# Substitutions in a minibinder against Giardia NIP7

The target is the 60S ribosome subunit biogenesis protein NIP7 homolog from Giardia intestinalis.

Target sequence: MRELKPEEVETVFGKLAKYIGKNVEKLIDRNDGKYVFRVLKDRVYYMSQQLEKMASNIPRKQLIGSGLLIGKFTHHKKFHIKITALPLLAVFAPYRIRITPASELSFLYKNDVMKSHITHMSEGIPDNAGVVIVSADDQPVGFGVTTKSGNEALNSDPASKIVIHQADVGEFLRDQDTMF

Starting binder sequence: SNYESAEELIAEIGRRLRFGASMDQLSNIIDNILRLGLSDKQLAGLARYLKSYAEEMEREGLAKDDPQDYEFAKELFKALKRYFPDLFKAEGIN

Nothing here is measured: all structures and all effects on binding are a model's predictions.

## 1. D69→E

It would seem from the prediction that D69→E leaves affinity for the target far lower. D69, in the binder's fourth helix, forms a salt bridge with target K78. Glutamate keeps the charge but adds a methylene, and the variant cannot be placed reliably on the target. The pairing may depend on aspartate's shorter reach.

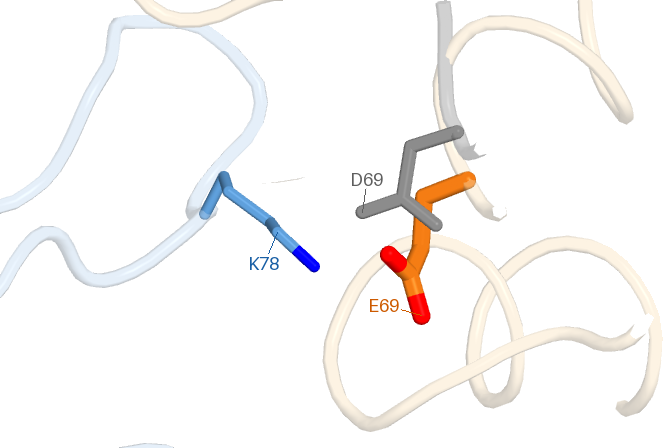
D69→E near target K78, with the old side chain gray, the new one orange and the target's residues blue. The close-ups each come from a single predicted structure, whose polar contacts are dashed; some don't hold up in repeat predictions, and the text doesn't count them.

## 2. E56→D

In the presence of E56→D, predicted binding appears greatly diminished. From the binder's third helix, E56 lies against target T74, H75 and H76, hydrogen bonding to the backbone of both histidines and to the H76 side chain. With aspartate, no dependable binding geometry emerges. A shorter side chain probably cannot deliver its carboxylate to these partners.

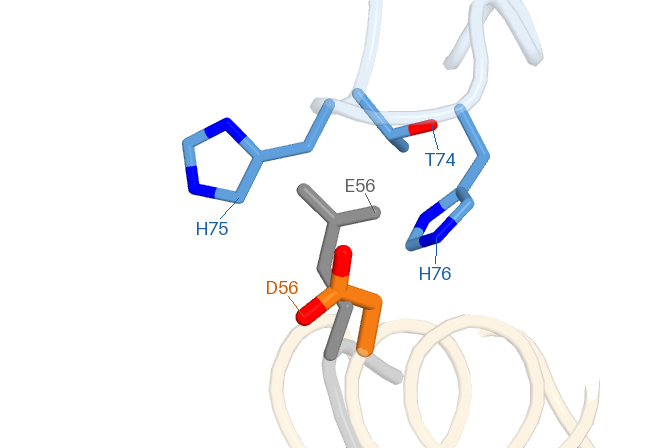
E56→D beside target T74, H75 and H76.

## 3. S52→E

Introduced into the binder, S52→E gives a predicted affinity that is compromised. S52, also in the third helix, hydrogen bonds to target H76, whereas glutamate only grazes it. Binder Y53 loses its backbone hydrogen bond to H76, and binder P67 leaves target I164. The longer side chain may overshoot a partner that a small hydroxyl meets comfortably.

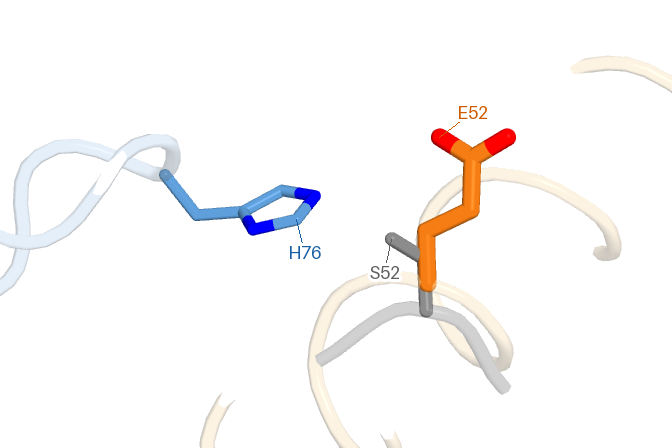
S52→E beside target H76.

## 4. S52→N

The S52→N variant's predicted binding falls far short of the running best, still the starting design. Asparagine could in principle replace serine's hydrogen bond to target H76, yet the modelled complex has no trustworthy arrangement. Together with the glutamate result, this suggests that polarity is not enough and that serine's small size matters.

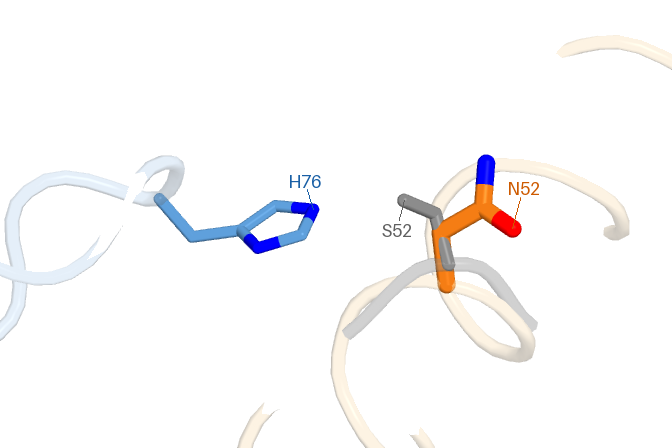
S52→N beside target H76.

## 5. F19→N

It would seem that F19→N leaves predicted affinity higher. In the binder's first helix, F19 rests against target E10 and T11. Asparagine keeps the contact with T11 and adds a hydrogen bond to it, while binder D65 comes to lie against target Q166. An amide plausibly suits this polar patch better than a phenyl ring does. This variant becomes the running best.

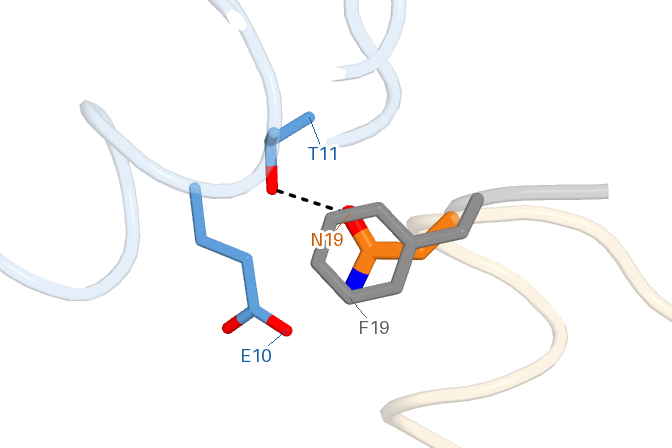
F19→N beside target E10 and T11.

## 6. G14→K

In the presence of G14→K, computed binding appears enhanced. Neither glycine nor lysine at this first-helix position makes lasting contact with the target, so the contacts do not explain the gain. Lysine favors helices more than glycine does and may steady the binder's fold. The running best now carries F19→N and G14→K.

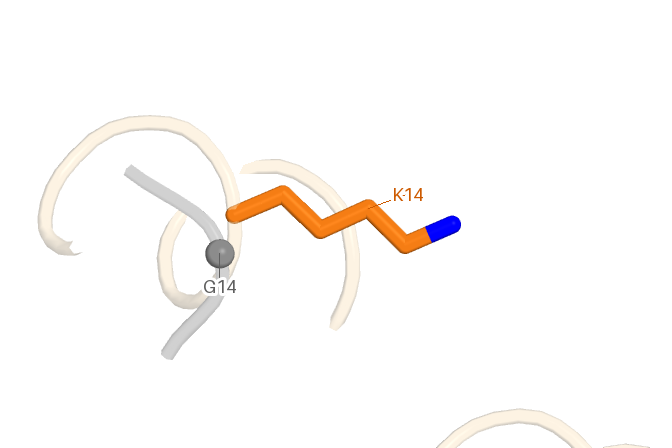
G14→K, with no target residue close enough to draw.

## 7. L17→D

Introduced into the binder, L17→D gives a predicted affinity that is severely compromised. L17, in the first helix, only brushes target K78. Although aspartate might be expected to attract that lysine, the variant finds no convincing placement. So light a contact hardly accounts for the loss, and leucine may instead support the binder's own hydrophobic packing.

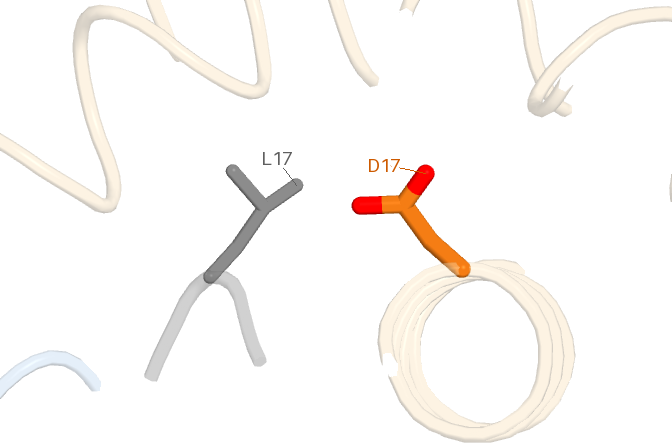
L17→D overlaid on the earlier design's pose, with no target residue near enough to draw.

## 8. E56→R

The E56→R variant's binding is predicted to underperform the running best by a wide margin. In the running best, E56 hydrogen bonds to the side chains of target T74 and H76 and to the backbone of H75 and H76. Arginine is longer, positive and a hydrogen-bond donor, and with it the binding geometry becomes uncertain. As with aspartate, the likely cause is failure to put an acceptor where glutamate does.

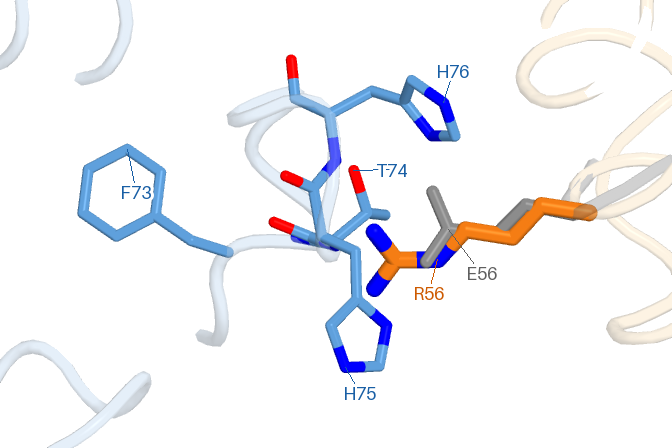
E56→R overlaid on the earlier design's pose, beside target F73, T74, H75 and H76.

## 9. Y49→T

It would seem that Y49→T leaves modelled affinity lower. Y49, in the binder's third helix, leans against target H76, which the short, branched threonine scarcely reaches. Binder E56 also loses its hydrogen bond to the H76 side chain, and binder M57 its contact with target K78. The aromatic ring may help hold the histidine in position for its other partners.

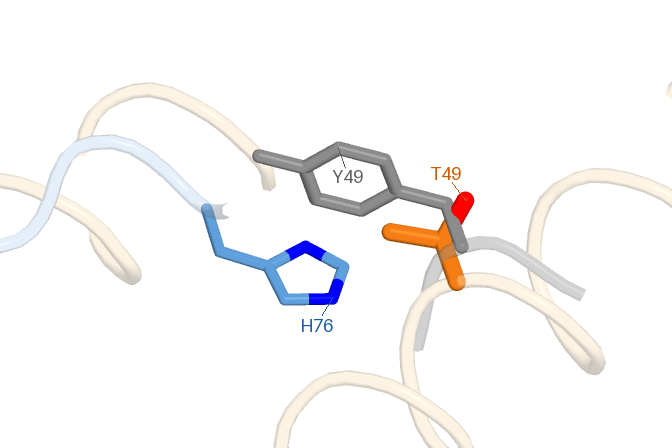
Y49→T beside target H76.

## 10. L17→E

In the presence of L17→E, predicted binding appears sharply diminished. Glutamate reaches further than aspartate and is more at home in a helix, but again no reliable complex forms in place of the one where leucine skims target K78. With both acids faring alike, negative charge or lost hydrophobic packing is a likelier explanation than length.

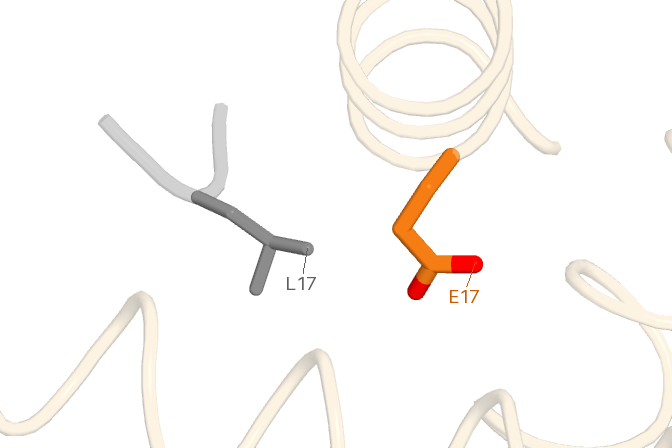
L17→E overlaid on the earlier design's pose, with no target residue within drawing range.

## 11. L62→E

Introduced into the binder, L62→E gives a computed affinity that is reduced. L62, in the loop after the third helix, sits against target H80. Glutamate keeps that contact and adds a hydrogen bond, and binder P67 regains target I164. However, binder E56 loses its packing against target T74 and its bond to the H76 backbone, while binder M57 parts from target K78. The new bond seems not to repay these disturbances.

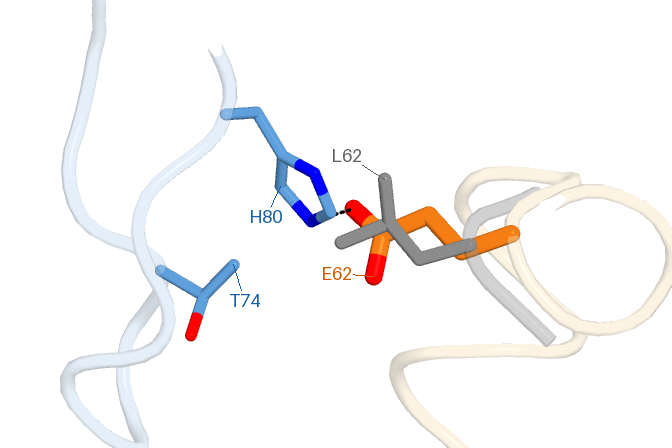
L62→E near target T74 and H80.

## 12. R18→M

The R18→M variant's predicted binding underperforms the running best. Arginine and methionine at this first-helix position both lie against target K77, so the contacts leave the decline unexplained. Removing a positive charge next to a lysine might look helpful, but arginine could contribute longer-range attraction to nearby acidic residues such as target E7.

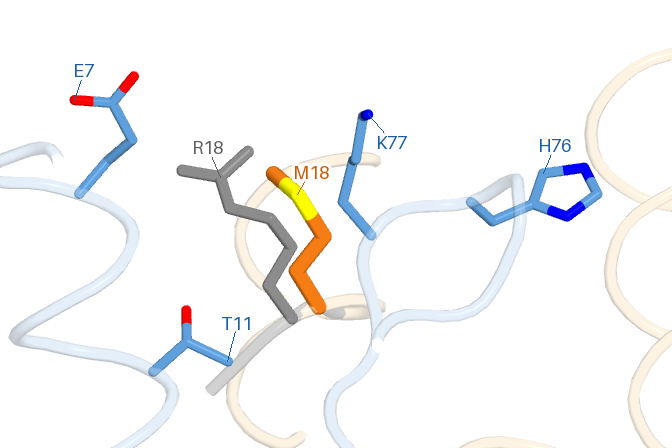
R18→M among target E7, T11, H76 and K77.

## 13. Y53→H

It would seem that Y53→H leaves predicted affinity much lower. Y53, in the third helix, rests on target H76 and K78 and makes a backbone hydrogen bond with H76. Histidine keeps the packing but not the bond. Binder L17 gains a backbone hydrogen bond to target K78, but binder E56 loses its bond to target T74, and binder D66 its salt bridge with target K15. The smaller ring may seat the helix differently.

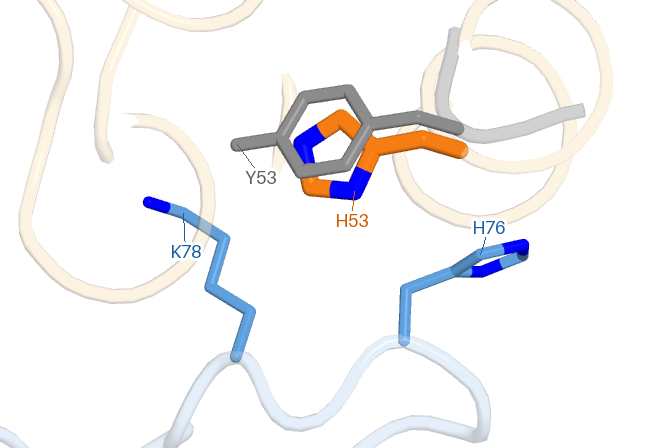
Y53→H beside target H76 and K78.

## 14. D65→E

In the presence of D65→E, predicted binding appears enhanced. In the binder's loop, D65 rests only against target Q166. Glutamate contacts target K15, K18, Y19, V145 and Q166, forming a salt bridge with K15, a hydrogen bond with Y19 and a backbone hydrogen bond with K18. The extra methylene apparently brings this basic patch within reach.

Elsewhere, binder L17 gains a backbone hydrogen bond to target K78, and binder E60 bonds to target H80 through both backbone and side chain. Binder K64 gives up its salt bridge with target D112. D65→E joins F19→N and G14→K in the running best.

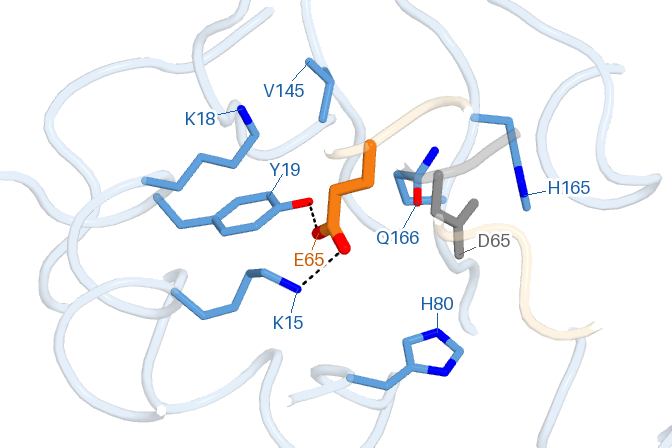
D65→E among target K15, K18, Y19, H80, V145, H165 and Q166.

## 15. E56→H

Introduced into the binder, E56→H gives an affinity predicted to be badly compromised. Histidine still touches target T74 and H76 but makes none of glutamate's hydrogen bonds. The backbone bonds from binder L17 to target K78 and from binder E60 to target H80 disappear, as does binder M57's packing on K78, although binder K64 recovers target D112. All the replacements tried here point to a need for both glutamate's length and its carboxylate.

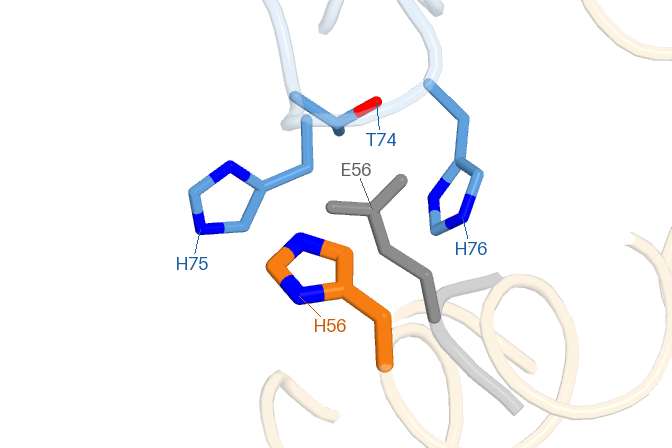
E56→H beside target T74, H75 and H76.

## 16. R15→E

The R15→E variant's computed binding trails far behind the running best. R15, in the binder's first helix, forms a salt bridge with target E10, and glutamate puts a like charge there instead. Binder N19 loses a hydrogen bond to E10, and the backbone bonds of binder L17 and E60 go too. Salt bridges gained between binder K64 and target D112, and between binder D66 and target K18, evidently do not offset the probable repulsion.

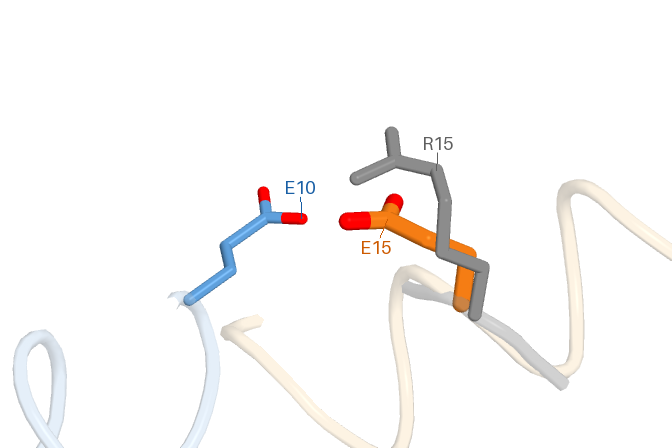
R15→E beside target E10.

## The overall best design

The best design comes from variant 14 and carries G14→K, F19→N and D65→E. Its predicted binding is far better than that of the starting design, and its interface is modelled with confidence.

Final binder sequence: SNYESAEELIAEIKRRLRNGASMDQLSNIIDNILRLGLSDKQLAGLARYLKSYAEEMEREGLAKEDPQDYEFAKELFKALKRYFPDLFKAEGIN

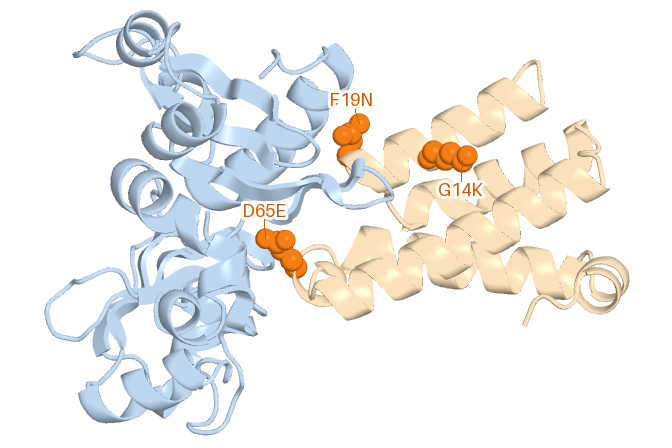
The whole final complex, with the target pale blue, the binder pale orange and the side chains that differ from the start as orange spheres.

## What this target wants from a binder

The predictions center on target T74 through H80. They favor a binder glutamate at 56 to hydrogen bond with T74, H75 and H76, a small serine at 52, and tyrosines at 49 and 53 against H76. Leucine is preferred to glutamate at binder position 62, against target H80.

Target K15, K18 and K78 are met by binder carboxylates, and length appears to matter: glutamate is favored at 65 but aspartate at 69, with binder D66 bridging K15 and K78. Near target E10 and T11, the predictions favor a positive residue at binder position 15 and a polar asparagine at 19. They also prefer arginine to methionine at 18 and lysine to glycine at 14, for reasons the contacts do not show.

The predictions argue against replacing binder E56, enlarging S52, shrinking either tyrosine, putting an acid at 17 or facing target E10 with a negative charge. A new hydrogen bond seems worth having only if the network around target H76 survives it.